# Reading the mutations in a nanobody designed against a DUF721 protein

The target is a DUF721 domain-containing protein from a Chloroflexota bacterium, possibly a single domain of it. Its site is mainly a helical surface, with neighbouring loop and strand residues.

Target sequence: MRSVGAALPKALTSLGIARRTREAQALWLWPQVVGEPVARETRALKLTGGTLLVTASSPALAHQLHLERGMLIARLNERIGVPAVREIRFRQSSA

Starting nanobody (VHH): QVQLQESGGGLVQAGGSLRLSCAASGNIDSFDSMGWYRQAPGKEREFVAAIFWDGSTLYADSVKGRFTISRDNAKNTVYLQMNSLKPEDTAVYYCASPAPRYWGQGTQVTVSS

Folding the sequences together gives this model.
């Protein structure tokens, strides 16, 4: 199959870009939704398949955010404009 | 490694305009977005604007209508056009990329009254 001169299907490319855009929006919105100082102690790593992976600087912070995840999901989706986030998983930041 | 280099900061009178630039280099193929944060002395860093590769944008409420973010994909460069500047906009402006894992060194914007 020649790669030169072949165009990606526009519909497939547009769907991939739109999804990646919504996924990236979640990362930028995370600090705004949680506010400081929580934003400094956490980092949204990626949104894949509706699951937002977030690292937290301590287990206590991760637990607190886990308890609030329903409200956090709702606020993220409100700002994104679509139900892009269905779940948030917290992981300990090691470095 | 990713490197972000800001330029275009300076001193300007209130009501004036500045245009900031952020050139990205290195392993940037995974970047789906770039944007700006700012930090005034004694204050926490705050989000300003972001642009996504589909052309959509996101702005902080405090800058909507005054600032415009844009990009030149051929140069891997993002611009922040800042109009109607106020003394409250005085800050170090940082270019950033995904989940602000990468920060530029910052460029000072000072708006005098």
């Amino acid at each position: 199959m020649r790669s030169v001169g072949a165009a990606l299907p526009k519909a497939l490319t547009s769907l991939g870009i739109a999804r990646r855009t919504r996924e990236a929006q979640a990362l930028w919105l995370w600090p705004q939704v949680v506010g400081e100082p929580v934003a400094r102690e956490t980092r949204a790593l990626k949104l894949t398949g509706g699951t937002l992976l977030v690292t937290a600087s301590s287990p206590a912070l991760a637990h607190q955010l886990h308890l609030e995840r329903g409200m956090l999901i709702a606020r993220l989706n409100e700002r994104i404009g679509v139900p892009a986030v269905r779940e948030i998983r917290f992981r300990q930041s090691s470095a | 490694q990713v490197q972000l280099q800001e330029s275009g900061g300076g001193l300007v009178q209130a009501g004036g305009s500045l245009r900031l630039s952020c050139a990205a280099s290195g392993n940037i193929d995974s970047f789906d977005s770039m944007g700006w944060y700012r930090q005034a002395p004694g204050k926490e860093r705050e989000f300003v604007a972001a642009i996504f590769w589909d052309g959509s944008t996101l702005y902080a409420d405090s800058v909507k209508g005054r600032f415009t973010i844009s990009r030149d994909n051929a140069k891997n460069t993002v611009y922040l056009q800042m109009n109607s500047l106020k003394p409250e906009d005085t800050a170090v402006y940082y270019c950033a990329s995904p989940a602000p894992r990468y920060w530029g060194q910052g460029t000072q914007v000072t708006v005098s009254s």

Every structure and binding outcome here is computed, with no measurement behind it. Numbering is sequential along each chain and follows no antibody scheme.

At the start, binder residues S33, Y37, F47, A50 and F52 surround target W28, while CDR2 also reaches target I17 and T21. Each design is built from, and compared with, the best one so far, called the reference.

## Design 1: position 54

Carrying D to Y at position 54, the binder is predicted to interact more weakly than the reference. In CDR2, D54 lies against target I17 and T21 and hydrogen-bonds to T21. Tyrosine yields no reliable binding model, perhaps because its long ring cannot reproduce that short polar contact. D54 stays.

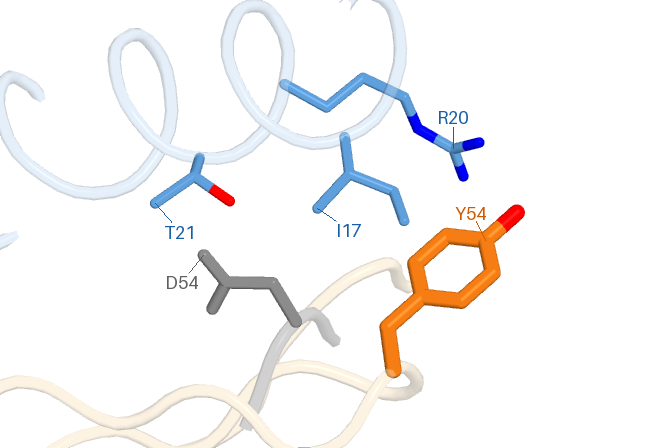
D to Y at position 54 near target I17, R20 and T21, with the old side chain gray, the new one orange and target residues blue. Throughout, dashed lines are the polar contacts of just the one model drawn; the text goes by what most predictions agree on, which may be fewer bonds.

## Design 2: positions 35, 56 and 101

For G to I at position 35, S to N at position 56 and R to K at position 101, the predicted call is much worse. In the reference, G35 (CDR1) grazes target W28, S56 (CDR2) brushes target T21 and Q25, and R101 (CDR3) rests against target R43 despite their like charges. The variant cannot be placed with confidence, and no single mutation can be blamed. All are dropped.

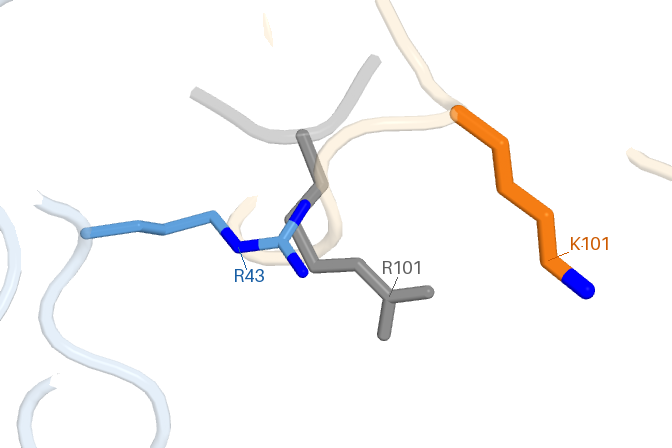
R to K at position 101 beside target R43, with the variant overlaid on the earlier pose.

## Design 3: position 35

If G to T at position 35 is made, binding is expected to be far poorer. Glycine only skims target W28, and threonine leaves no dependable pose. A light contact need not mean spare room: having no side chain may be what lets the target's indole ring settle here. G35 is kept.

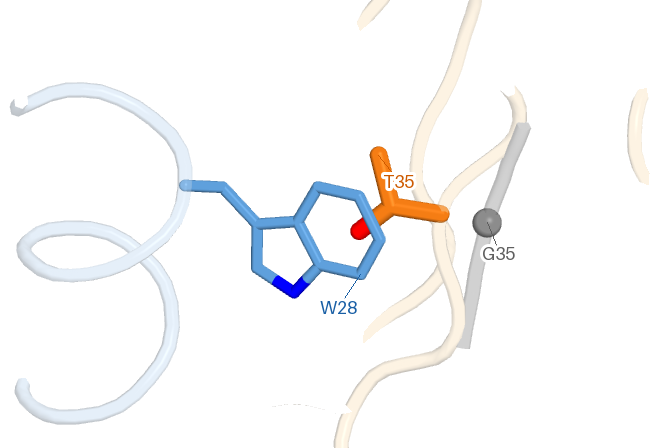
G to T at position 35 beside target W28, overlaid on the earlier pose.

## Design 4: position 98

P to D at position 98 is flagged as probably tighter than the reference. This CDR3 residue trades a faint contact with target L27 for one with W28. Its neighbours gain more, as binder A99 now meets target L27 and binder P100 meets W28. Removing proline's backbone constraint plausibly lets the loop settle against the helix. This becomes the reference.

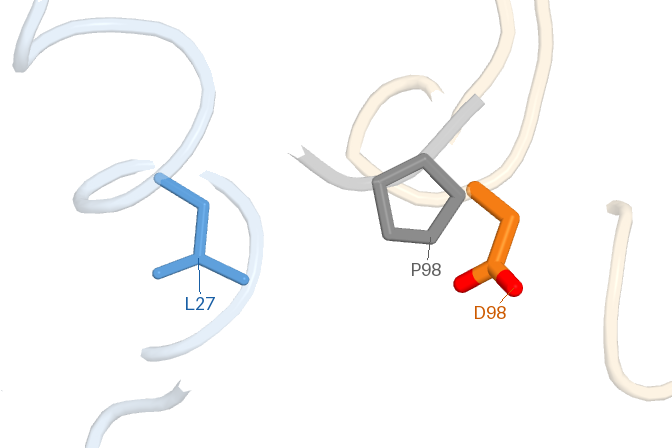
P to D at position 98, shown with target L27.

## Design 5: position 101

With R to F at position 101, predicted binding goes down sharply. R101 has no consistent target contact in the current reference, yet phenylalanine leaves the complex without a trustworthy pose. The contacts do not explain this, and R101 stays.

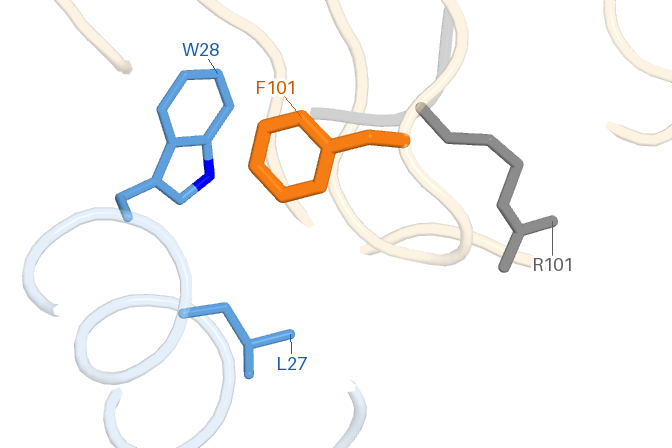
R to F at position 101, shown with target L27 and W28.

## Design 6: position 96

In the computational screen, A to K at position 96 is predicted to weaken binding greatly. A96, at the base of CDR3, lightly touches target W28, and the lysine variant has no convincing pose. The loop in its present form may be unable to accommodate the longer, charged side chain. The reference is unchanged.

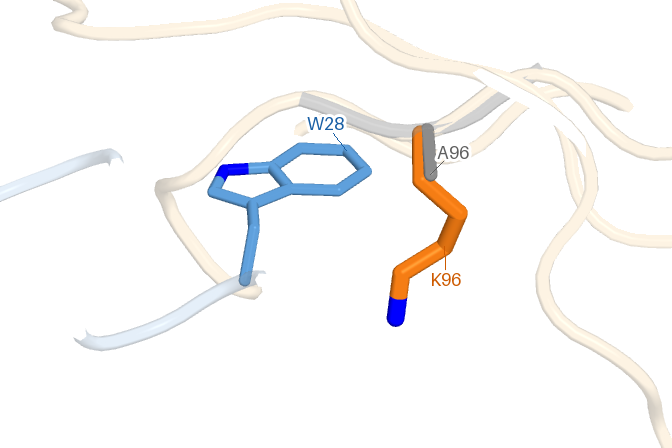
A to K at position 96 beside target W28, overlaid on the earlier pose.

## Design 7: positions 33, 96 and 99

Carrying S to G at position 33, A to K at position 96 and A to P at position 99, the binder forms a much stronger predicted interaction than the reference. In CDR1, G33 gives up serine's hydrogen bond to target W28 and only skims A24 and W28. K96 now lies against W28, and P99 covers target A24 as well as L27.

Elsewhere, binder S30 hydrogen-bonds to target R20, D54 makes a backbone hydrogen bond to target T21, and D32 approaches the like-charged target E23. Binder F52 loses its contact with T21, and P100 its contact with W28.

The lysine that fares badly alone is thus accepted in company, possibly because proline shapes the loop around it. Credit belongs to the combination, which becomes the reference.

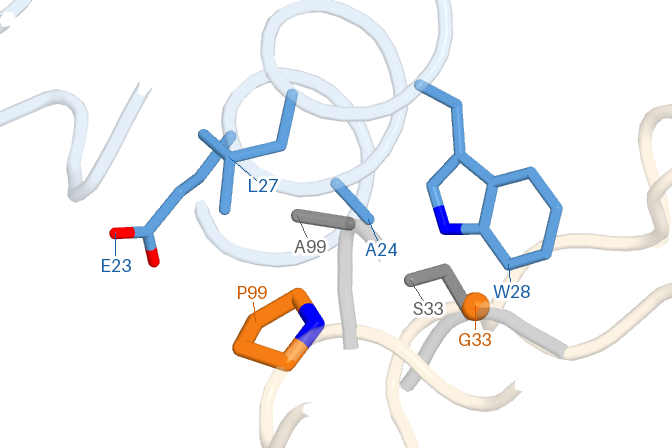
A to P at position 99 and S to G at position 33 near target E23, A24, L27 and W28, with the old binder overlaid on the new pose.

## Design 8: position 53

For W to E at position 53, the predicted call is better. This CDR2 residue keeps its contact with target I17 and adds a salt bridge to target R20. Binder F52 regains T21, while S30 loses its hydrogen bond to R20. Glutamate seems to suit this mixed patch, offering methylene groups to the isoleucine and charge to the arginine. E53 is carried forward.

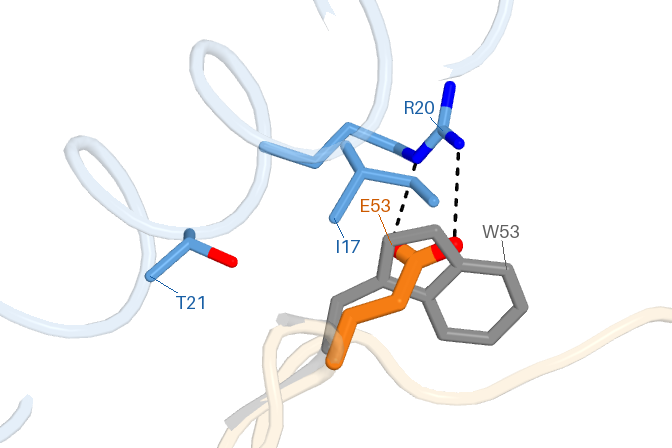
W to E at position 53 near target I17, R20 and T21.

## Design 9: positions 35, 53 and 99

If G to W at position 35, E to V at position 53 and P to M at position 99 are made together, binding is expected to be much poorer. No credible pose emerges. The set adds bulk near target W28, removes the charge paired with target R20, and replaces the ring resting on target A24 and L27. Any of these could contribute, and none is kept.

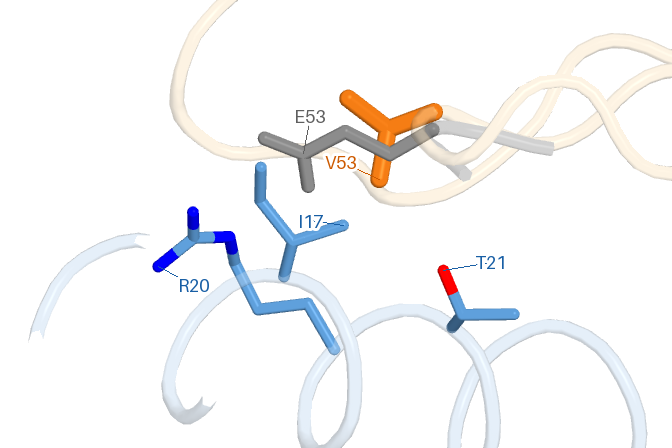
E to V at position 53 near target I17, R20 and T21, overlaid on the earlier pose.

## Design 10: position 33

G to S at position 33 is flagged as probably indistinguishable from the reference in binding. Serine restores the hydrogen bond to target W28, and binder D32 no longer sits near target E23. Both look helpful, yet neither brings a clear gain. G33 remains, although the advance in design 7 apparently does not hinge on it.

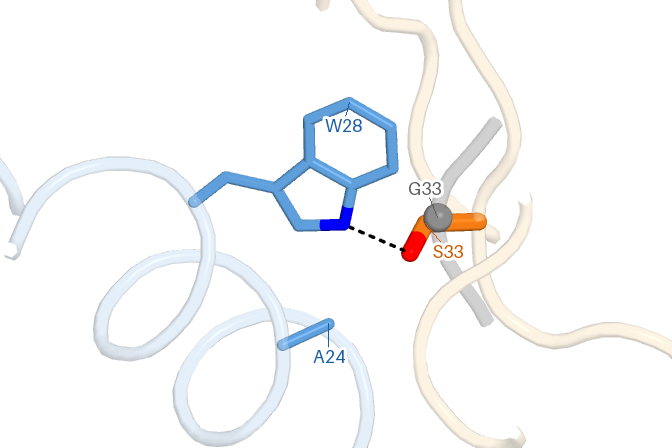
G to S at position 33 near target A24 and W28.

## Design 11: position 35

With G to W at position 35, predicted binding drops steeply. Where glycine just reaches target W28, tryptophan gives no reliable complex, presumably because it competes for the space the target's ring needs. This mutation alone could account for the result of design 9. G35 stays.

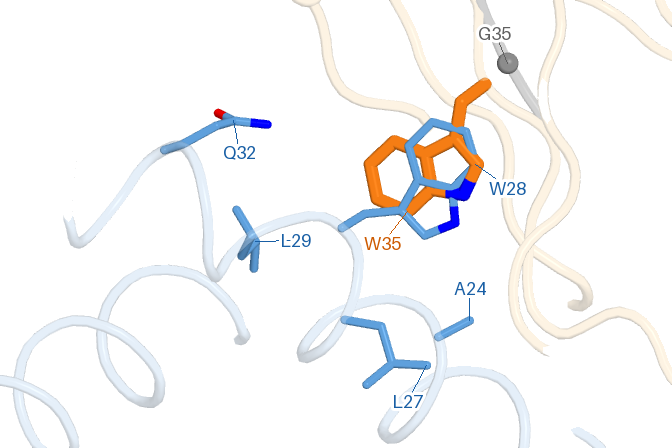
G to W at position 35 among target A24, L27, W28, L29 and Q32, overlaid on the earlier pose.

## Design 12: position 34

In the screen, M to Q at position 34 is predicted to leave binding about the same. Both residues make only marginal contact with target W28, and binder E44 picks up a contact with target E36. This CDR1 side chain usually points into the nanobody core, which could explain why the interface hardly responds. M34 is retained.

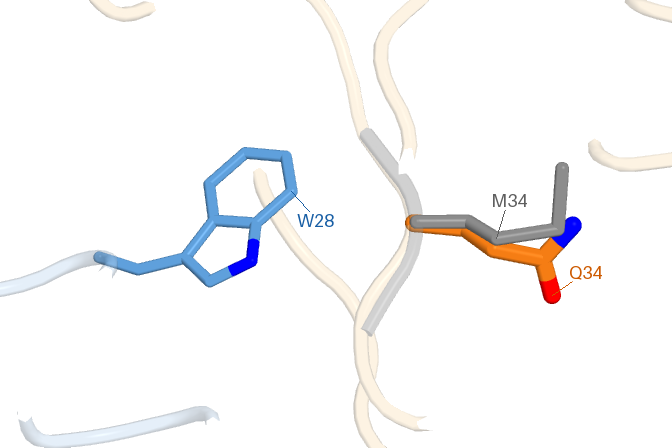
M to Q at position 34, shown with target W28.

## Design 13: position 34

Carrying M to W at position 34, the binder forms a predicted interaction that roughly matches the reference's. Even this large ring only brushes target W28, as methionine does, which supports the idea that it faces away from the target. The reference stands.

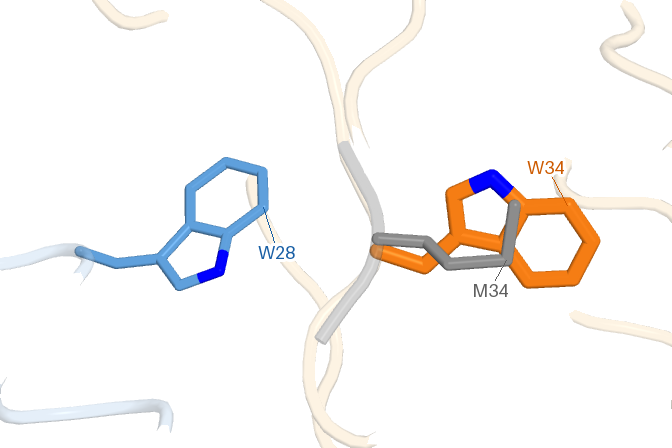
M to W at position 34, shown with target W28.

## Design 14: positions 53, 99 and 101

For E to W at position 53, P to A at position 99 and R to K at position 101, the predicted call is far worse. The reference's contacts here, with target I17 and R20, A24 and L27, and R43 respectively, give way to an uncertain pose. Binder K96 is again paired with A99, as in design 6. That fits a dependence on P99, though the other mutations prevent a firm conclusion. All are discarded.

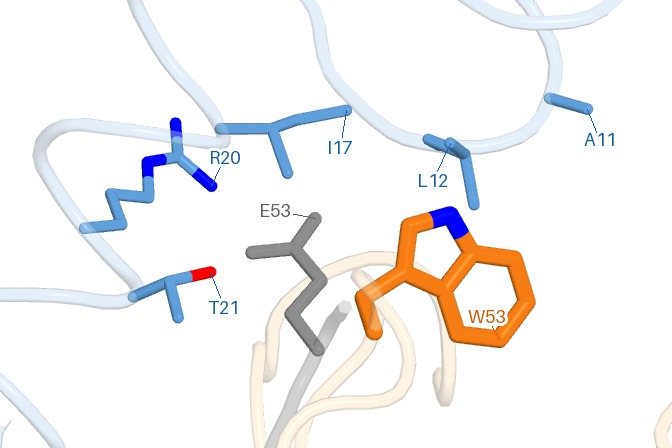
E to W at position 53 among target A11, L12, I17, R20 and T21.

## Design 15: position 96

If K to S at position 96 is made, binding is expected to be far poorer. Lysine's long aliphatic stem can lie along target W28, whereas serine is short and polar and gives no dependable pose. Set beside design 6, this suggests that the right residue at 96 depends on the surrounding loop. K96 stays.

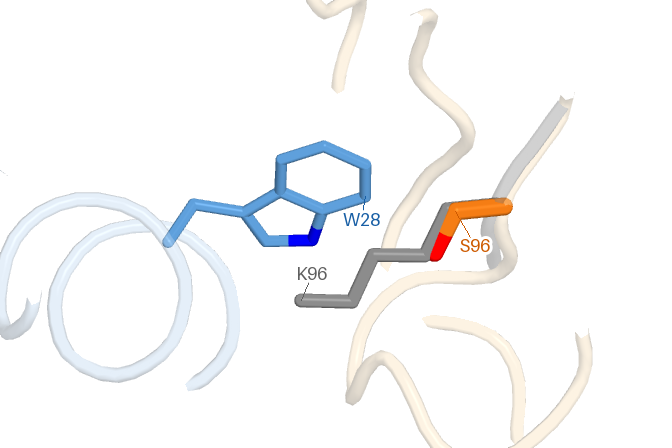
K to S at position 96 beside target W28, overlaid on the earlier pose.

## Design 16: position 35

G to F at position 35 is flagged as probably much looser than the reference. Glycine's slight contact with target W28 is replaced by no credible binding mode. Threonine, tryptophan and phenylalanine all fare badly on their own here, pointing to lack of room more than polarity. G35 is kept.

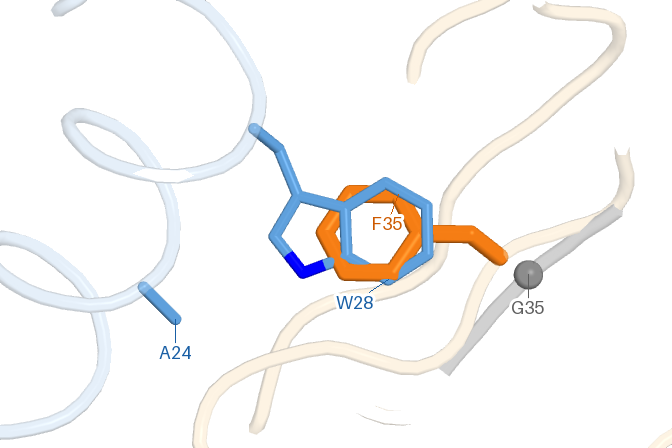
G to F at position 35 near target A24 and W28, overlaid on the earlier pose.

## Design 17: position 54

With D to Y at position 54 in the current reference, predicted binding goes down a long way. Unlike in design 1, there is a pose to inspect: tyrosine lies against target I17 and T21 and hydrogen-bonds to target R22. However, the backbone hydrogen bond to T21 is gone. The ring may displace CDR2 at a cost its new contacts cannot repay. D54 stays.

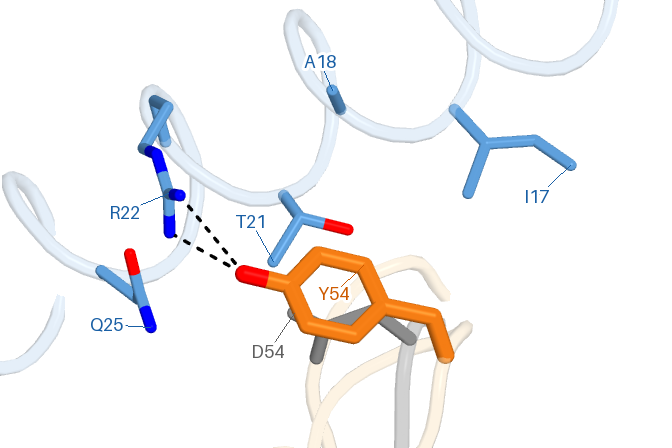
D to Y at position 54 among target I17, A18, T21, R22 and Q25.

## What this target wants from a binder

The best design overall is design 8, which combines G33, E53, K96, D98 and P99. It is predicted to bind far better than the starting nanobody, with a confidently modelled interface.

Final sequence: QVQLQESGGGLVQAGGSLRLSCAASGNIDSFDGMGWYRQAPGKEREFVAAIFEDGSTLYADSVKGRFTISRDNAKNTVYLQMNSLKPEDTAVYYCKSDPPRYWGQGTQVTVSS

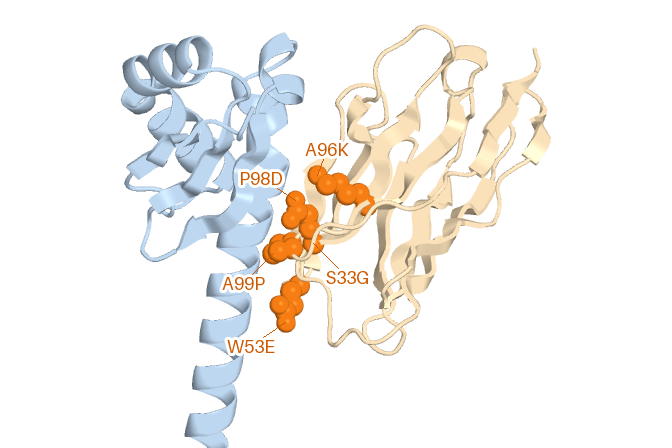
The final complex, with the target pale blue, the binder pale orange and side chains that differ from the start as orange spheres.

Above all, the predictions favor a snug enclosure for target W28. Binder Y37, F47 and F52 supply aromatic surfaces, A50 a small nonpolar one, and G35 apparently leaves the necessary room. CDR3 completes the enclosure with the long side chain of K96 and with D98, which also makes a backbone hydrogen bond to W28. Binder P99 covers target A24 and L27, and these loop residues are best treated as a set.

Along the rest of the helix, the models favor an acidic residue at binder 53 facing target R20, and the compact D54 against target T21. Binder S56 hydrogen-bonds to target Q25, L58 covers target L29, and E44 pairs with target R40, though none of these is tested alone.

The predictions argue against added bulk at binder position 35, tyrosine at 54, serine at 96 in the final loop, and phenylalanine at 101. Positions 33 and 34 tolerate the substitutions tried, but offer no predicted gain over the best design.